# Fitting a helical minibinder to a histone methyltransferase

Target, a eukaryotic histone H3 lysine-4 N-trimethyltransferase, possibly just one domain: MEAIAPDDMIVEYVGQKVRNTVADVREKAYERRGIGSSYLFRIDDTTVIDATRMGNFARFINHSCQPNCYAKVVTVDGDKRIVIYSKTIINKGDEITYDYKFPIEEDKVDCLCGAPNCRGTLN

Starting design, a 65-residue minibinder: SRREKRRLILEILAEQAKRRIAELEEEIRRLESSGGSDSEEARRLKAELQSMEQFFERQFEKQLQ

Folding the sequences together gives this model.
Amino acid sequence: MEAIAPDDMIVEYVGQKVRNTVADVREKAYERRGIGSSYLFRIDDTTVIDATRMGNFARFINHSCQPNCYAKVVTVDGDKRIVIYSKTIINKGDEITYDYKFPIEEDKVDCLCGAPNCRGTLN
Amino acid sequence: SRREKRRLILEILAEQAKRRIAELEEEIRRLESSGGSDSEEARRLKAELQSMEQFFERQFEKQLQ
Repeated sequence: MEAIAPDDMIVEYVGQKVRNTVADVREKAYERRGIGSSYLFRIDDTTVIDATRMGNFARFINHSCQPNCYAKVVTVDGDKRIVIYSKTIINKGDEITYDYKFPIEEDKVDCLCGAPNCRGTLN
Repeated sequence: SRREKRRLILEILAEQAKRRIAELEEEIRRLESSGGSDSEEARRLKAELQSMEQFFERQFEKQLQ
């Protein structure tokens, strides 16, 4: 197989589900301890997937302002999961990316995705 | 096939993880060459590198065996 068709399942974003308040505490603790990257996927206002210590390779999917994937909330028996799907064809040698959708705030975070028409910031 | 698709996905994602590890290694080398090896930034990057290497080794063994 040399390519992945559009709208095909890629991978689930696996990690420990925690409430948003726990995730906020963890994120600051990760920063203070110098762990560097925290791997948090915020599903909604109450639930976050923390893949920092436990997860799969989905945590290495980078941001792009022009991504070839998208994230979808899938509910299985009341359990919300994040599943990554291809948005466009993905060829061997391509990078898998999605738009992180950071909240828009005054504090901008630089974006280095290299995409044409990049907005220059993650938010 | 679905099995071939899964292998392609894992190859792409493993390569992305390897690239991030290599980027951290290079950034640490830049800091060390400029005399910043004991800085808070250098410690943060080294901790992140160690964490990523341990994670990659666990995932690599799990998915390739």

The binder lays two helices across the target. The first runs from the target's I4 and D8, past I96, to F57 and F60. The second shares those two phenylalanines and extends to the loop around G34. All structures and binding outcomes here come from a model; none has been measured.

## Variant 1

The mutations are L to F at position 8, E to R at 48 and S to H at 51. The variant outperforms the start in silico and becomes the running best. F8 keeps the leucine's contacts and also reaches the target's M1, E2 and N91. R48 trades target G36 and S37 for I35. H51, where serine had no stable partner, lies against target I35 and T52 and hydrogen-bonds to the T52 backbone. Any of these may contribute.

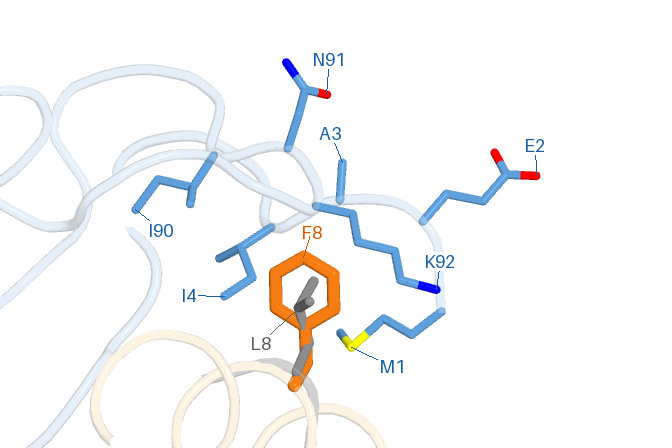
L to F at binder position 8 beside target M1, I4 and K92, with the old side chain gray, the new one orange and target residues blue. Only one of the repeated predictions is pictured each time, with dashes for its possible hydrogen bonds; only those that persist from model to model count as bonds in the text.

## Variant 2

Next come E to Y at position 4, F to W at 8 and F to Y at 56. The predicted effect is negative. Y4 finds no lasting partner, W8 loses the target's E2 and A3, and Y56 stays on target F57. The binder's K5 also loses its hydrogen bond to the M9 backbone, so the larger rings may unsettle this end of the helix.

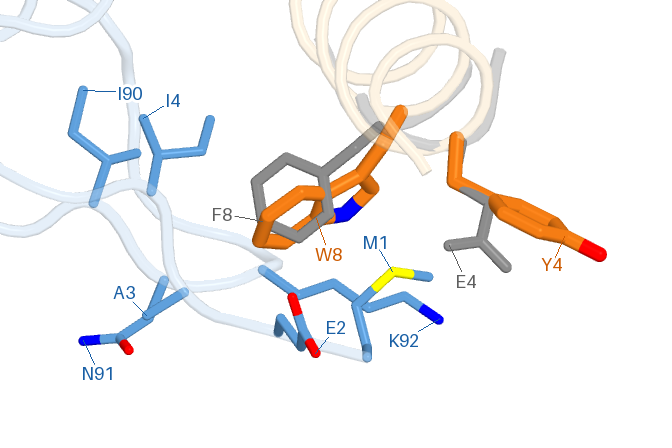
F to W at position 8 and E to Y at 4, with target M1, I4 and K92.

## Variant 3

With L to V at position 13 and Q to E at 16, the design is predicted to bind far more weakly. The shorter V13 touches target F60 but no longer reaches I61. Q16 had hydrogen-bonded to the backbones of target F60 and I96; E16 keeps only the latter bond and brings a negative charge close to target E95. Repulsion and looser packing are both plausible costs.

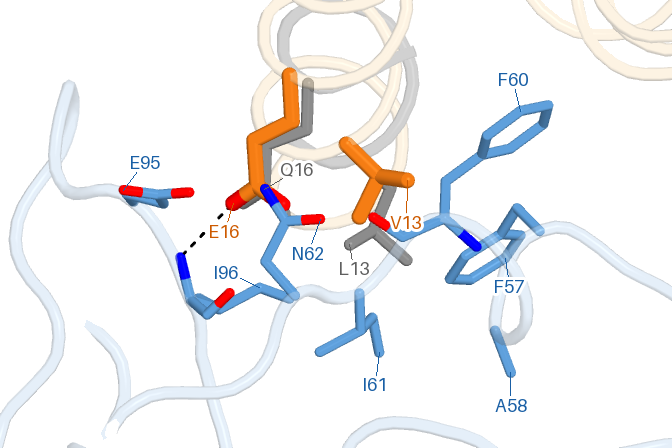
Q to E at position 16 and L to V at 13, with target F60, I61, E95 and I96.

## Variant 4

This variant has A to G at position 17, R to K at 20, R to K at 44 and Q to N at 63. The prediction is essentially unchanged, and the running best stays. K20 preserves the arginine's contacts with target F60 and N62, and K44 still rests on G34. G17 only grazes target F60, and position 63 remains peripheral.

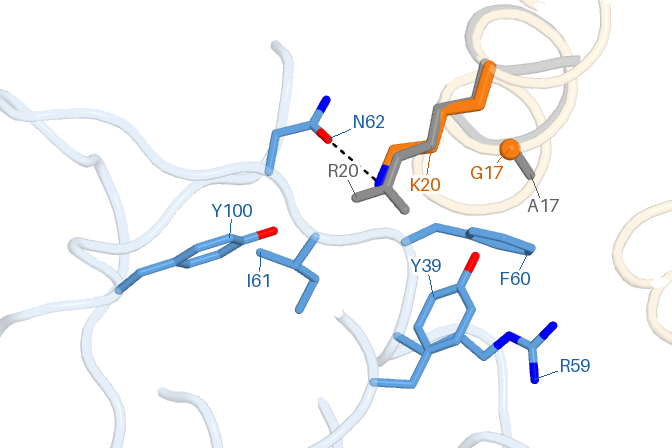
R to K at position 20 and A to G at 17, with target F60 and N62.

## Variant 5

Changing L to Y at position 13 and Q to W at 16 gives a far poorer predicted binder. The model cannot place it reliably, so there are no new contacts to read. L13 had fitted among target F57, I61 and I96, with Q16 bonded to nearby backbone; there may be no room for two large rings.

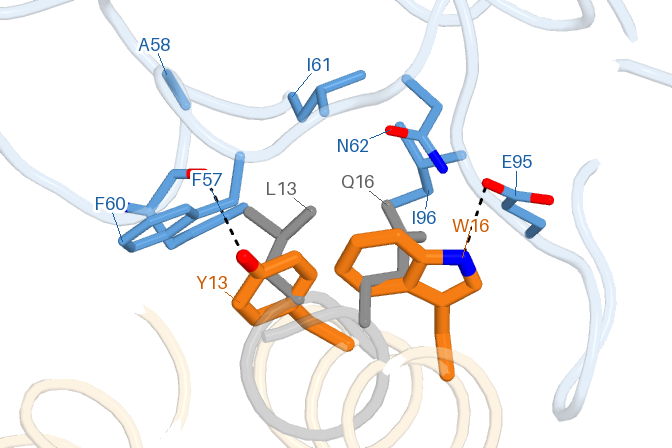
Q to W at position 16 and L to Y at 13, with target F57, I61 and I96.

## Variant 6

The mutations are F to Q at position 8, F to L at 56 and Q to Y at 59. The variant comes out behind in the prediction. Q8 merely brushes the patch that phenylalanine covered, and binder K5 loses target M1 and M9. L56 and Y59 both still touch target F57, so which change costs most is unclear.

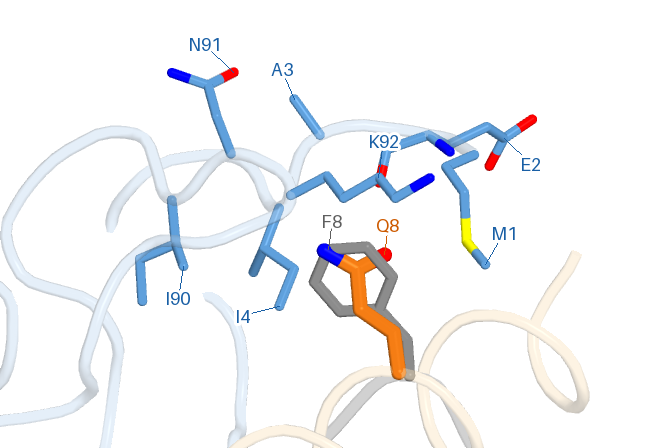
F to Q at position 8, with target M1, I4, N91 and K92.

## Variant 7

Here we have K to R at position 5, I to L at 12 and R to Q at 48. The design underperforms in silico. R5 keeps the salt bridge to target D8, L12 adds K92 and G93, and Q48 stays on I35, none of which explains the decline. The visible losses lie elsewhere: binder R20 leaves target F60 and N62, and binder F55 leaves F57.

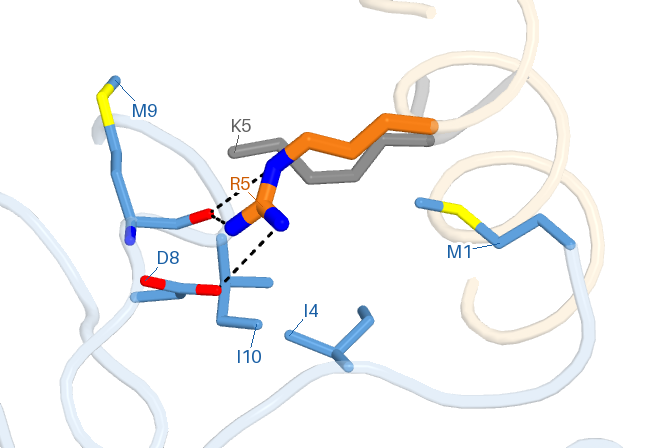
K to R at position 5, with target M1, D8 and M9.

## Variant 8

This one combines I to A at position 9, A to N at 14, A to R at 47 and Q to I at 59. It is predicted to bind more weakly. A9 keeps target I10 but loses I4, while N14 puts a polar amide against target F57. These likely costs may outweigh R47's new hydrogen bond to the target's R33 backbone and I59's added contact with N56.

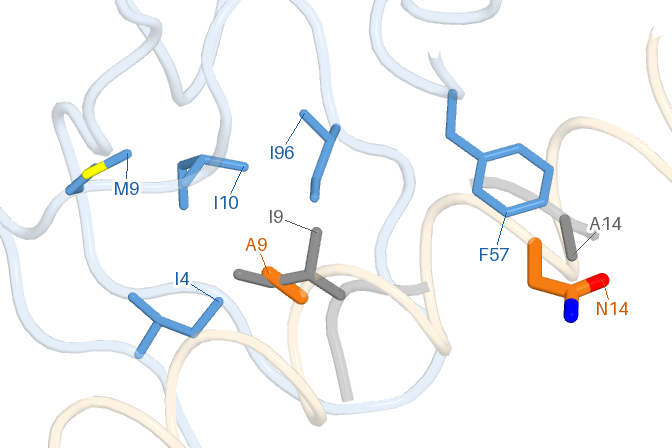
I to A at position 9 and A to N at 14, with target I4, I10 and F57.

## Variant 9

The mutations are I to L at position 12, A to G at 17, R to K at 44 and Q to E at 59. The predicted effect is positive, and all four enter the running best. L12 adds target G93 to I96, G17 eases off target F60, and K44 and E59 keep their partners. Binder R43 and R48 gain hydrogen bonds to the target backbone at R32 and G34. G17 and K44 appeared in neutral variant 4, and L12 in weaker variant 7, so the gain cannot be assigned to one mutation.

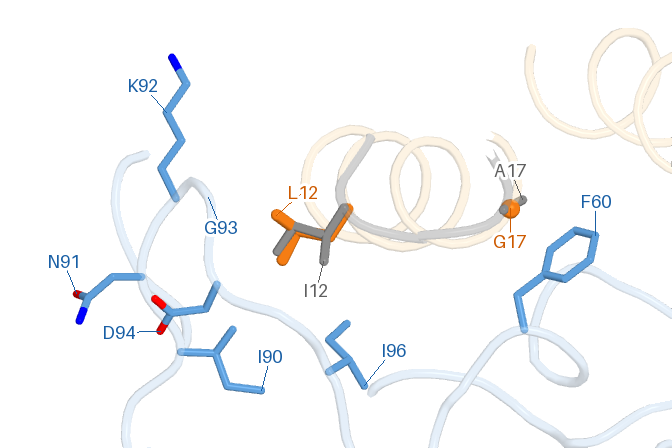
I to L at position 12 and A to G at 17, with target F60, G93 and I96.

## Variant 10

With L to E at position 12, A to V at 14, H to Y at 51 and F to H at 56, the design falls far behind in the prediction. V14 and Y51 reproduce their predecessors' contacts. E12, however, loses target G93 and sets a charge against hydrophobic I96, while H56 keeps F57 but loses target F60. Added polarity at these two nonpolar contacts is the likelier problem.

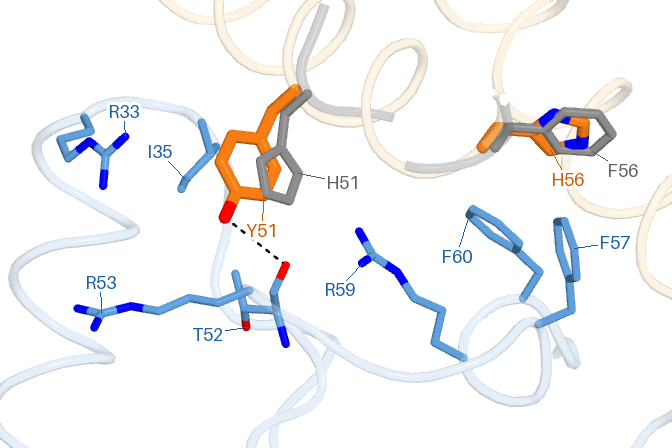
H to Y at position 51 and F to H at 56, with target I35, T52, F57 and F60.

## Variant 11

Two rings go: F to A at position 8 and F to S at 55. The variant performs about level in silico and is not carried forward. A8 retains only target M1, and S55 scarcely meets the surface around R59. Binder L13, H51 and E59 pick up target V11, Y39 and N56, but the contacts do not really explain why so much lost packing is tolerated.

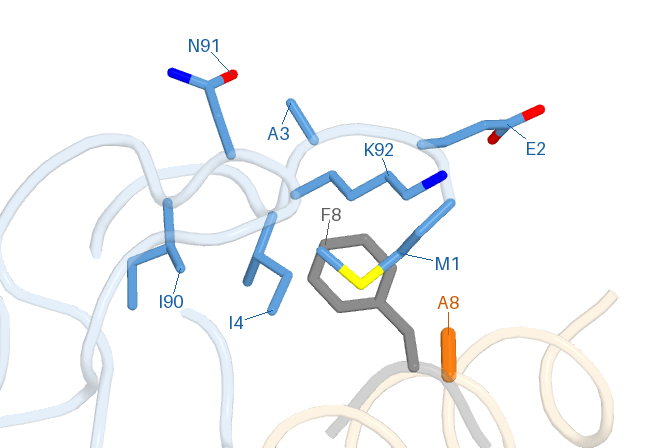
F to A at position 8, with target M1, I4 and K92.

## Variant 12

The mutations are E to I at position 4 and L to W at 12. The predicted effect is strongly negative. I4 of the binder has no stable partner. W12 spreads over target I4, I90, N91 and K92 and bonds to the D94 backbone, but binder K5 loses its M9 hydrogen bond and F8 loses target E2. The indole may gain its contacts by displacing its neighbors.

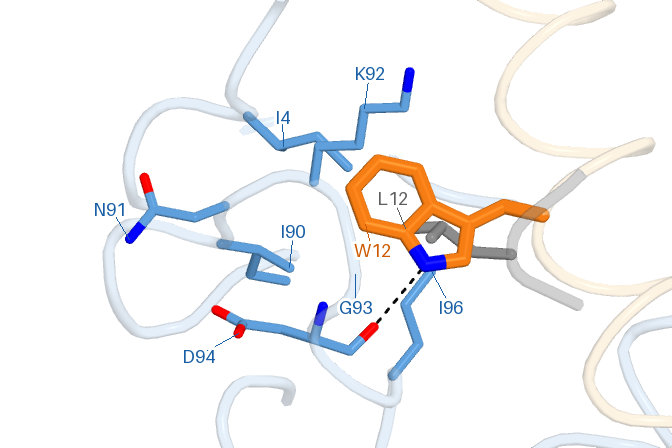
L to W at position 12, with target I4, I90, D94 and I96.

## Variant 13

Pairing F to W at position 8 with L to H at 12 makes a poorer predicted binder. W8 gains target I90 but again loses E2 and A3. H12 hydrogen-bonds to the target's G93 backbone and gives up packing against I96, probably an unfavorable exchange.

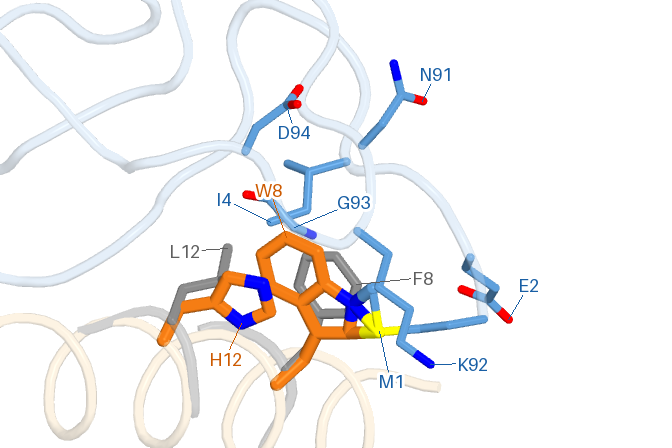
F to W at position 8 and L to H at 12, with target I4, K92 and G93.

## Variant 14

Next are M to N at position 52 and F to Y at 60. The design is predicted to bind more tightly, and both join the running best. Methionine had leaned on target F60; N52 instead hydrogen-bonds to target Y39 and R59. Binder R20 switches its hydrogen bond from the R59 backbone to Y39, and Y60 stays on target F57. This polar network is an attractive explanation, although N52 is never tried alone.

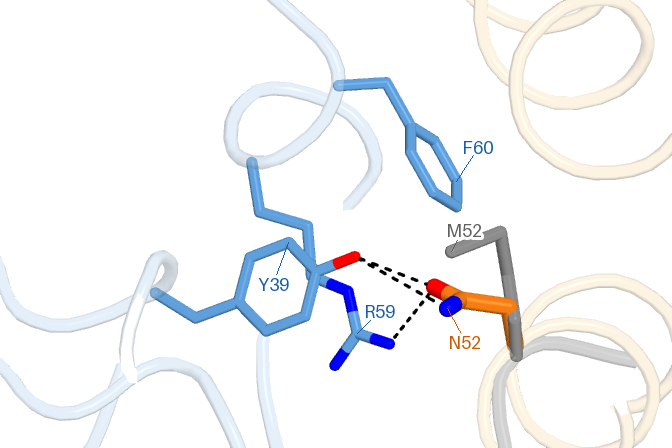
M to N at position 52, with target Y39, R59 and F60.

## Variant 15

With L to V at position 12 and R to F at 48, the variant underperforms in silico. The shorter V12 holds target I96 but loses K92 and G93. F48 adds packing against target Y39, yet its ring cannot replace arginine's hydrogen bond to the G34 backbone.

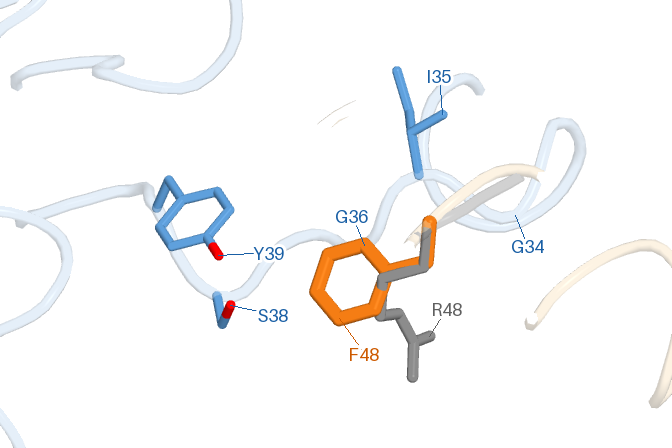
R to F at position 48, with target G34, I35 and Y39.

## Variant 16

The mutations are R to E at position 43 and F to T at 56. The result is a much poorer predicted binder. E43 loses the hydrogen bond to the target's R32 backbone, whose carbonyl would need a donor. T56 touches target F57 but no longer F60, and binder F55 also slips off F57.

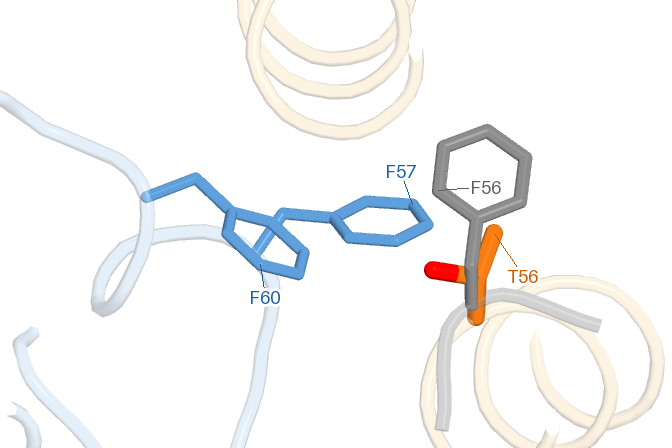
F to T at position 56, with target F57 and F60.

## Variant 17

This variant has R to K at position 43, F to V at 55 and E to Q at 59. It comes out far behind in the prediction. K43 keeps the charge but loses the bond to target R32. V55 retains only target R59, while Q59 of the binder gains a bond to the G55 backbone. Since serine at 55 was tolerated in variant 11, losing the ring is not a sufficient explanation; losing R43 may matter.

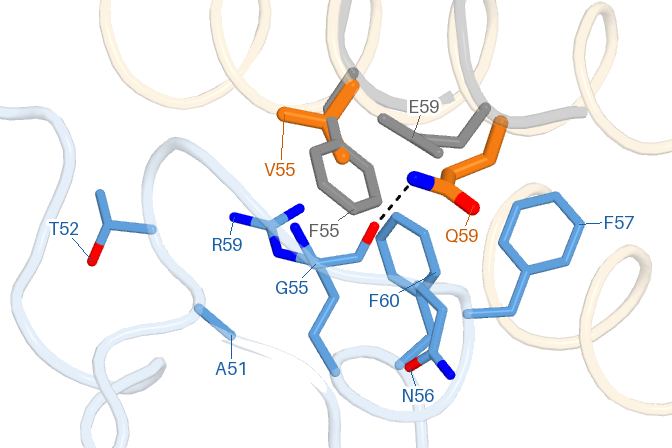
F to V at position 55 and E to Q at 59, with target G55, N56, F57 and R59.

## The best design

The best design is variant 14, which includes the mutations of variants 1 and 9. It far outperforms the start in silico, with a confidently modelled interface.

Final sequence: SRREKRRFILELLAEQGKRRIAELEEEIRRLESSGGSDSEEARKLKARLQHNEQFFEREYEKQLQ

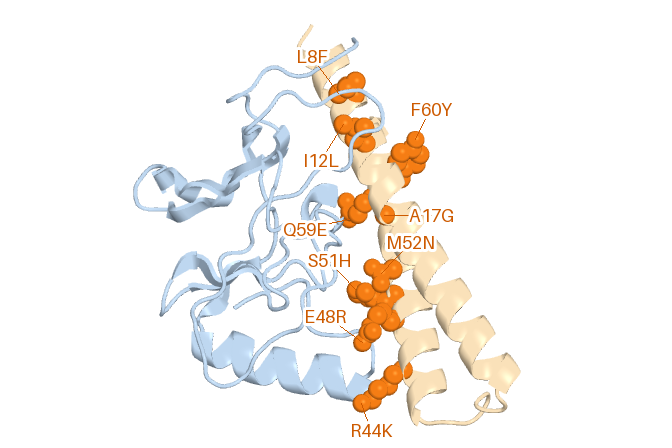
The final complex, with the target pale blue, the binder pale orange and side chains that differ from the start as orange spheres.

## What this target wants

Mutations always came in groups, so these preferences are inferences. The predictions favor a hydrophobic center on target F57, F60, I61 and I96, supplied by binder L13, F56, L12 and I9's neighboring contact with I4 and I10. They also favor neutral Q16, which bonds to the target backbone beside acidic E95.

Around that center, the predictions favor hydrogen-bonding side chains: binder R43 and R48 for the backbone at target R32 and G34, H51 for T52, and N52 with R20 for Y39. Binder K5 and R19 form salt bridges to target D8 and E95. F8 and F55 cover broad patches, but appear less essential, since removing both left the prediction level.

The changes to avoid are those seen in weaker predicted binders: resizing L13 while putting an acid or large ring at 16, replacing F56 or R43, tryptophan at 8, and a polar, bulky or shortened side chain at 12.